Side-chain changes in a minibinder for a bacterial transposase family protein

The target is a bacterial protein of the transposase family, or possibly one domain of it.

Target sequence: MKQNLHPPATPLEMLSLFLPAGLLDYFDLVNHVSQETCFIFFLEEKPSIPQEHSHLHLHSKGFFPEIEVQDFPVRGKAVYLRIKRRRWEDPETGQTYSRDWNLVASGTRITAEFGAFLKALLRQSCG

Starting minibinder, 63 residues: MSELEKLRIEFMKLLEDYKERQEKKGMSAKTRLYIVAAKIGVEELDDLEHLKYFYEHVKRDVQ

Predicted starting complex, target first:
């Protein structure tokens, strides 16, 4: 197996070594911690209103409680993603909305790595 | 102090200087991500030649 570490040239290329492609379309990386046996990446959902609700005039309503998703190991170390997902509110009705991750998972051009992340996210976000 | 460690220190100073300049202009979300991602590379690249390669590319972007 030809693994390798190619040398990354850019910071975005550097991130692609650690995070599944597509993740940063939905999340901002806000911090990381490297430990002897693992990496922990802290991610916040982007403030963009989900497309499936774009017909509503929604305002931000903060985040759900943080969850942790284990992702594929990198260079022999486990990878944990600490994810803060956003909530939005329709101020006229008071109804709360959030992104439908099932719709994201059913989209085209999902890599296997991103699909695995979405599957794990969906298992933790039921309820 | 190893050459790798010396380069990490130099690289972090480059990024902190860049961060300060960008903060004076009003830091964009894209620039903030760039800086966080570059710091990951400084901390996680353990091969000196790979870190040098990454450093030279980032240095060019942020000078």
């Amino acid at each position: 197996m030809k693994q390798n570490l190619h040398p990354p040239a850019t910071p975005l290329e550097m991130l692609s070594l650690f995070l599944p492609a597509g993740l940063l379309d939905y999340f901002d990386l806000v911090n990381h911690v490297s430990q002897e046996t693992c990496f922990i990446f802290f991610l916040e959902e982007k403030p963009s209103i989900p497309q499936e609700h774009s017909h509503l005039h929604l305002h931000s309503k903060g985040f759900f409680p943080e969850i942790e998703v284990q992702d594929f190991p990198v260079r022999g170390k486990a990878v944990y993603l600490r994810i803060k997902r956003r909530r939005w509110e329709d101020p006229e009705t008071g109804q709360t909305y959030s992104r439908d991750w099932n719709l994201v998972a059913s989209g085209t051009r999902i890599t296997a790595e991103f699909g695995a992340f979405l599957k794990a996210l969906l298992r933790q976000s039921c309820g | 102090m190893s050459e790798l460690e010396k380069l990490r220190i130099e690289f972090m100073k480059l990024l902190e200087d860049y961060k300060e300049r960008q903060e004076k202009k009003g830091m964009s979300a894209k620039t903030r991500l760039y800086i966080v991602a570059a710091k990951i590379g400084v901390e996680e690249l353990d091969d000196l030649e790979h870190l040098k390669y990454f450093y030279e590319h980032v240095k060019r972007d942020v000078q």

The site on the target runs from a loop (P7 to T10), across hydrophobic helical residues (P11, L12, M14, L15, F18, L24), to strands carrying D28 to H32, S34, F39 and F41. Another loop adds the positively charged R75 and K77. The binder faces this surface with its second and third helices. Every structure and binding effect described here is computed rather than measured.

1. The first mutant changes I to V at position 40 in helix 2, and L to I at position 45 in the following loop. I40 lies against the target's F18, H32 and F41, and L45 against its P8 and M14. Predicted binding grows far stronger than for the starting design, making this the running best. V40 adds the target's M14, I45 keeps only M14, and the binder's E44 and D46 gain salt bridges to target R75. The new side chains may let this end of the helix settle better, though neither mutation can be credited alone.

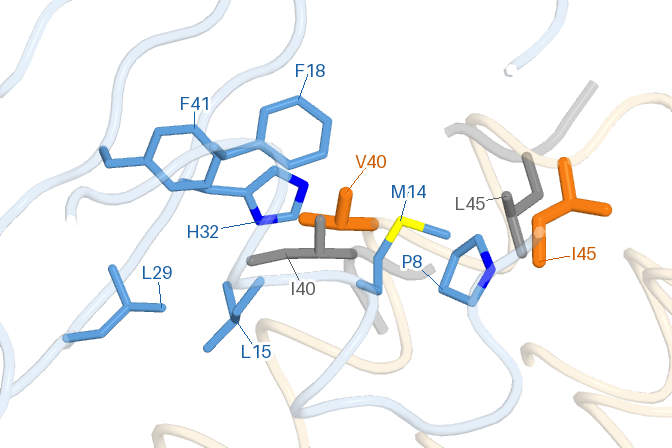
I40V and L45I, with old side chains in gray, new ones in orange, and target residues including P8, M14, F18 and H32 in blue. Here and below, any dashes link polar atoms that lie close in one sampled model; the text goes by what most predictions agree on, which may be fewer bonds.

2. E becomes R at position 44 in helix 2, where the glutamate touches target F39 and holds R75 through a salt bridge and a backbone hydrogen bond. By the model's reckoning, this is a far weaker binder than the running best. The arginine loses R75 and lies against the target's F18, F39 and K77. Repulsion from nearby K77 is a likely cause, and E44 stays.

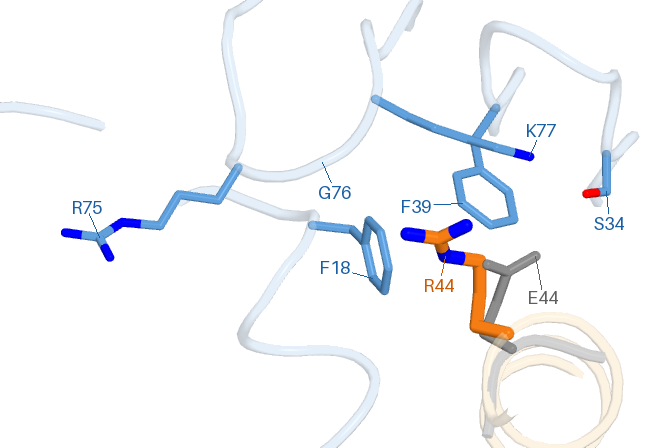
E44R with target residues F18, F39, R75 and K77.

3. V becomes I at position 36, a helix 2 residue resting on the target's L29, N31 and H32. The mutant is predicted to gain affinity and becomes the running best. Isoleucine keeps those neighbors and reaches target V30, so its extra carbon probably improves packing along the strand. Elsewhere, binder L33 picks up target L12, while binder A29 leaves target D28.

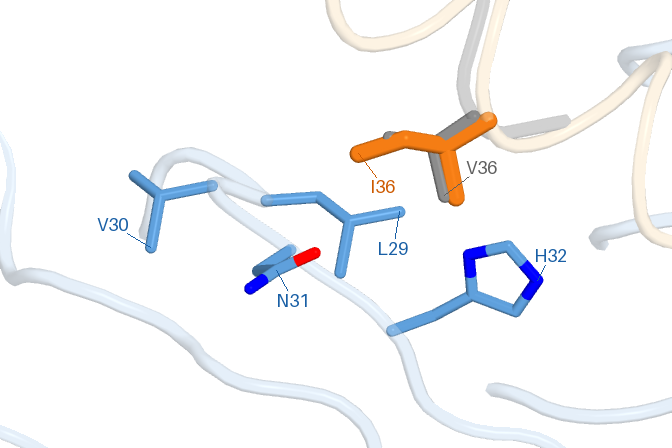
V36I with target residues L29, V30, N31 and H32.

4. A becomes G at position 37 in helix 2, where the alanine meets the target's P11 and L15. Computed binding is up against the running best, and G37 is carried forward. Glycine only grazes the target's P11, M14 and L15, and binder A29 returns to target D28. Glycine usually destabilizes a helix, but here removing a methyl group may let the helix sit more comfortably on the target.

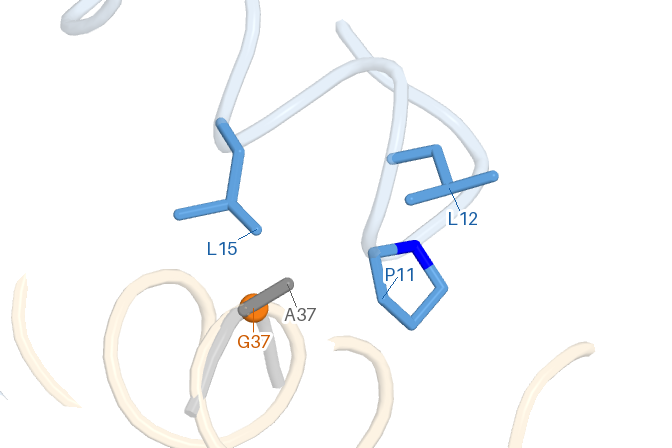
A37G with target residues P11, L12 and L15.

5. This mutant pairs A to G at position 29 in helix 2 with F to Y at position 54 in helix 3. A29 touches target D28, while F54 covers the target's A9, T10, P11 and M14. If we introduce both, the prediction is looser binding, so neither is kept. G29 has no lasting contact, and Y54 keeps the same neighbors. The cost could come from the lost methyl, a more flexible helix or the added hydroxyl.

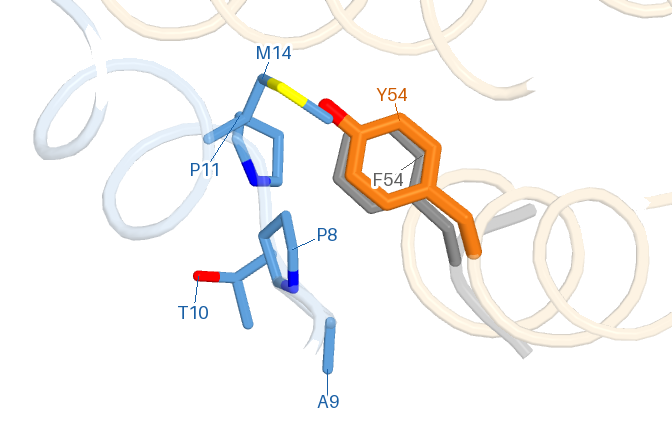
F54Y with target residues A9, T10, P11 and M14.

6. G becomes Y at position 37, where the glycine skims the target's P11, M14 and L15. Should this change be made, recognition of the target is expected to deteriorate sharply, so G37 stays. The mutant cannot be placed reliably on the target. Since even alanine fares worse than glycine here, there is probably no room for a ring.

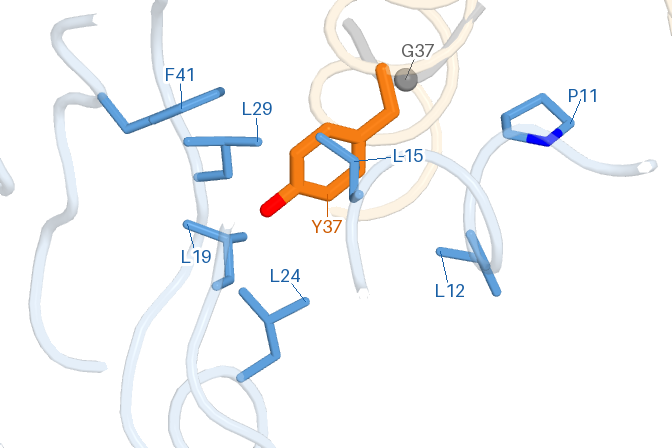
G37Y laid onto the earlier design's pose, with target residues including P11, L12, L15 and L29.

7. K becomes A at position 39 in helix 2, shortening a side chain that leans on target H32. The predicted strength of binding persists at about the same level, and the running best keeps K39. Alanine hardly reaches H32, while binder E44 adds a contact with target M14. The lysine's packing appears to contribute little.

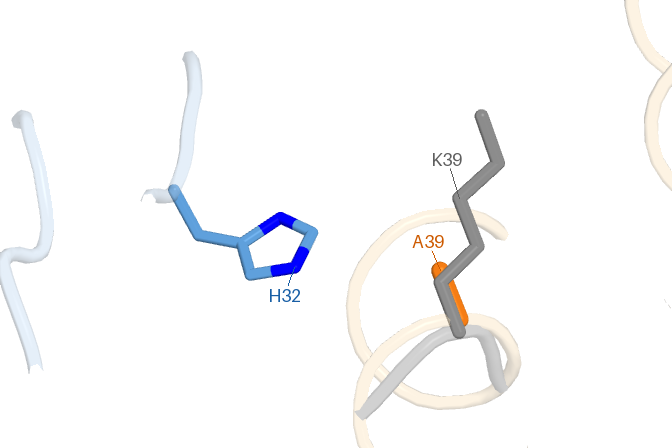
K39A with target residue H32.

8. E becomes F at position 44, replacing the glutamate that touches target F39 and pairs with R75. The model rates this about as good a binder as the running best, which stands. Phenylalanine contacts the target's F18, F39, V74 and R75, and the binder's V40 and E43 also reach target F39. Added nonpolar packing may make up for the missing salt bridge.

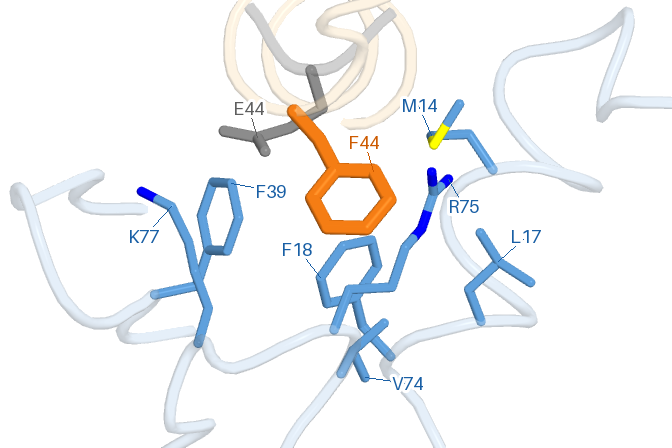
E44F with target residues F18, F39, V74 and R75.

9. E becomes V at position 44, again removing the acid beside the target's F39 and R75. This mutant is predicted to roughly keep the affinity of the running best, and is not adopted. Valine touches the target's M14, F39 and R75 and retains the backbone hydrogen bond. The negative charge seems replaceable, which suggests that arginine's problem is its positive charge.

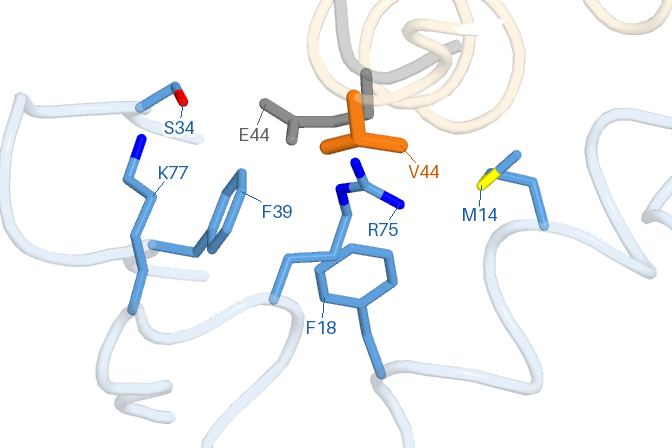
E44V with target residues M14, F39 and R75.

10. G becomes S at position 41 in helix 2, where the glycine just brushes target M14. Modelled binding is down against the running best, so G41 stays. Serine makes fuller contact with M14, but binder F54 loses its own contact there, and binder A29 leaves target D28. Even a small side chain may wedge the surfaces apart.

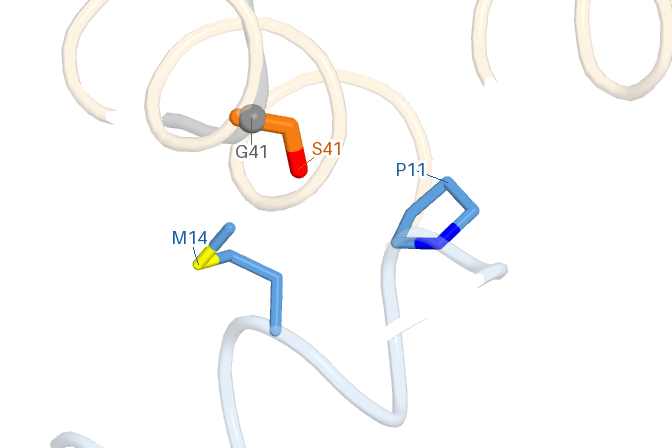
G41S with target residues P11 and M14.

11. L becomes K at position 33 in helix 2, where the leucine nestles among the target's L12, L15, L24 and L29. With this change we see roughly steady binding in the model, and the running best keeps L33. Lysine loses L29 but still meets the other leucines, probably because its long hydrocarbon stem can stand in for a nonpolar side chain.

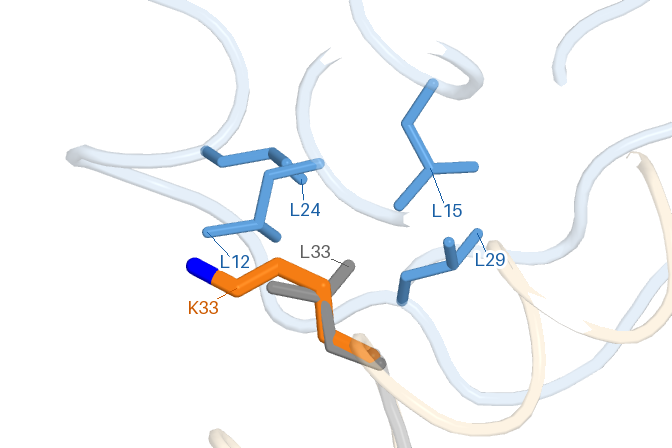
L33K with target residues L12, L15, L24 and L29.

12. Two helix 2 mutations come together, A to T at position 29 and V to W at position 40. A29 sits by target D28, and V40 by the target's M14, F18 and H32. Predicted binding strength shrinks greatly, and both are dropped. No dependable bound structure emerges. Tryptophan plausibly overfills the space that valine occupies, although threonine may share the blame.

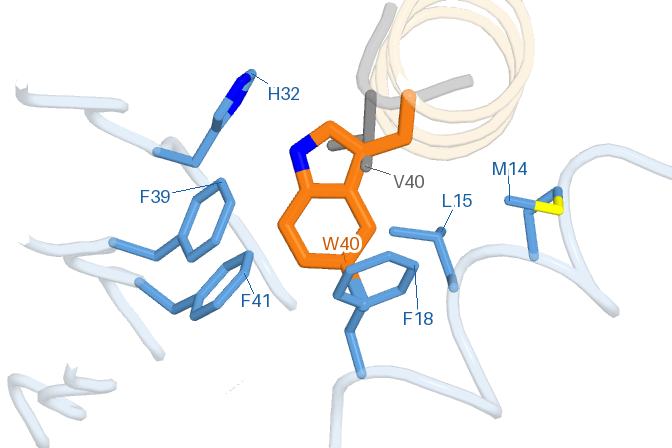
V40W with target residues M14, F18, H32 and F41.

13. D becomes E at loop position 46, and F becomes E at position 54. D46 forms a salt bridge with target R75, and F54 spans the target's A9 to P11 and M14. By the model's estimate, this binds far more weakly than the running best, which stands. Its position on the target is too uncertain to read contacts from. Putting a charge on that largely nonpolar patch looks more damaging than lengthening an acid, but the effects are not separated.

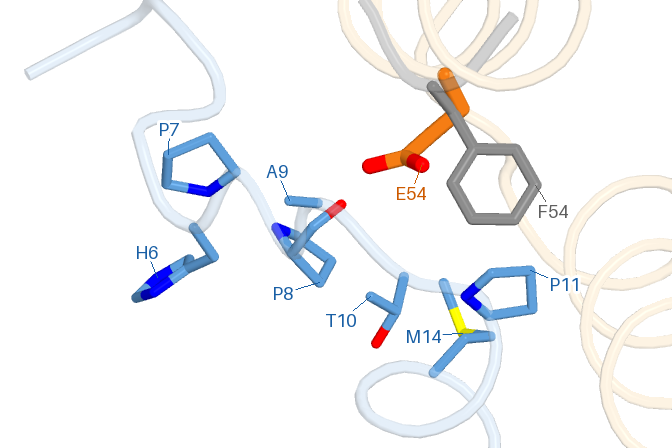
F54E with target residues A9, T10, P11 and M14.

14. E becomes L at position 43 in helix 2, and I becomes N at loop position 45. E43 hydrogen bonds to target H32, and I45 rests on target M14. The mutant is expected to lose a great deal of affinity and is set aside. L43 only grazes the target's S34 and F39, and N45 scarcely meets M14. Binder V40 also loses target H32, and binder H50 its hydrogen bond to the backbone of target P8. Either mutation, or both, may unsettle the wider interface.

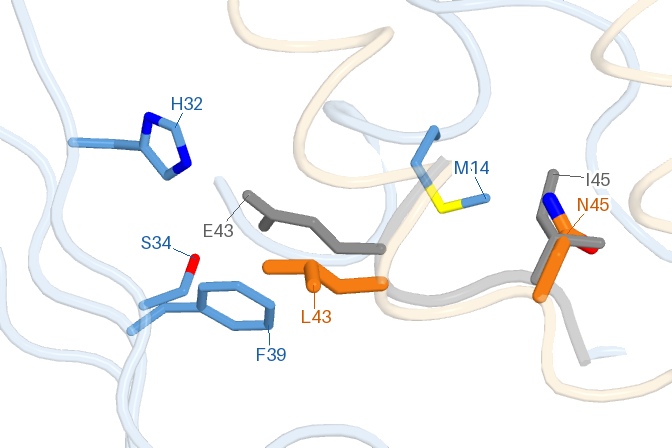
E43L and I45N with target residues M14, H32, S34 and F39.

15. L becomes P at position 33, replacing the leucine among the target's L12, L15, L24 and L29. Predicted binding is down against the running best, so L33 stays. Proline touches only L29. It lacks the reach of leucine or lysine, and may also distort the helix.

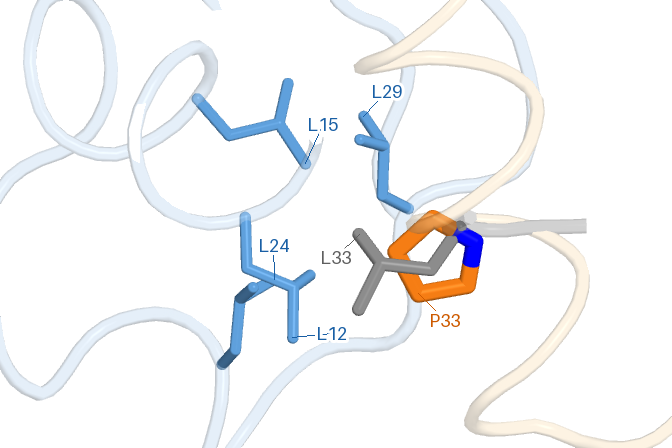
L33P with target residues L12, L15, L24 and L29.

16. R becomes W at position 32 in helix 2, where the arginine lies against target V30. If we make this swap, the model gives much looser binding, and R32 stays. Tryptophan still touches V30 and adds a hydrogen bond to its backbone, while binder I36 loses V30 and binder A29 loses target D28. The ring may displace its neighbors, but the contacts do not clearly explain so large a drop.

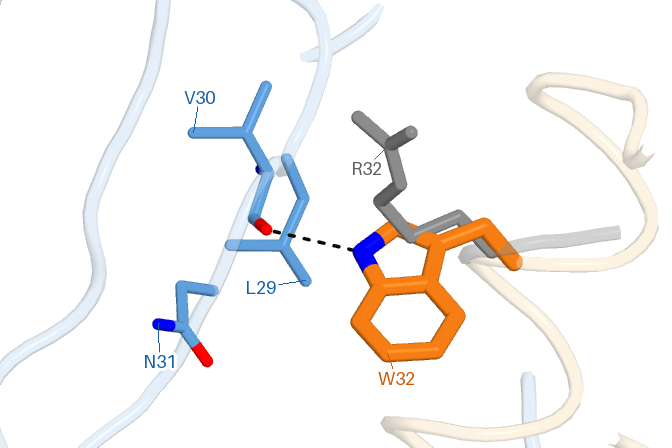
R32W with target residues L29, V30 and N31.

The best design overall is mutant 4, which carries V36I, A37G, I40V and L45I. It is predicted to bind far better than the start, with a confidently modelled interface.

Final sequence: MSELEKLRIEFMKLLEDYKERQEKKGMSAKTRLYIIGAKVGVEEIDDLEHLKYFYEHVKRDVQ

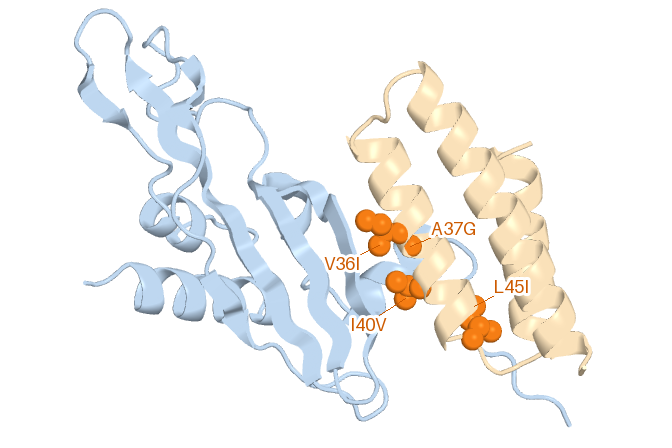
The final complex, with the target in pale blue, the binder in pale orange, and side chains that differ from the start as orange spheres.

The predictions favor a binder whose second helix fits closely against the target, with glycine at positions 37 and 41 and medium-sized nonpolar residues around them. That means isoleucine at 36 along the target strand, and valine at 40 together with isoleucine at loop position 45 beside target M14. Position 33 needs enough reach to meet the target's leucines, which leucine or lysine supplies. The favored design also keeps R32, E43 for its hydrogen bond to target H32, D46 beside target R75, and F54 over the target's A9 to P11, though the last three are only tested in paired mutations.

Binder position 39 tolerates alanine, and 44 accepts an acidic or nonpolar side chain. The predictions argue against positive charge at 44, proline at 33, larger residues at 37 and 41, and tryptophan at 32. Less directly, they also discourage a bulky ring at 40 and more polar residues at 45 and 54.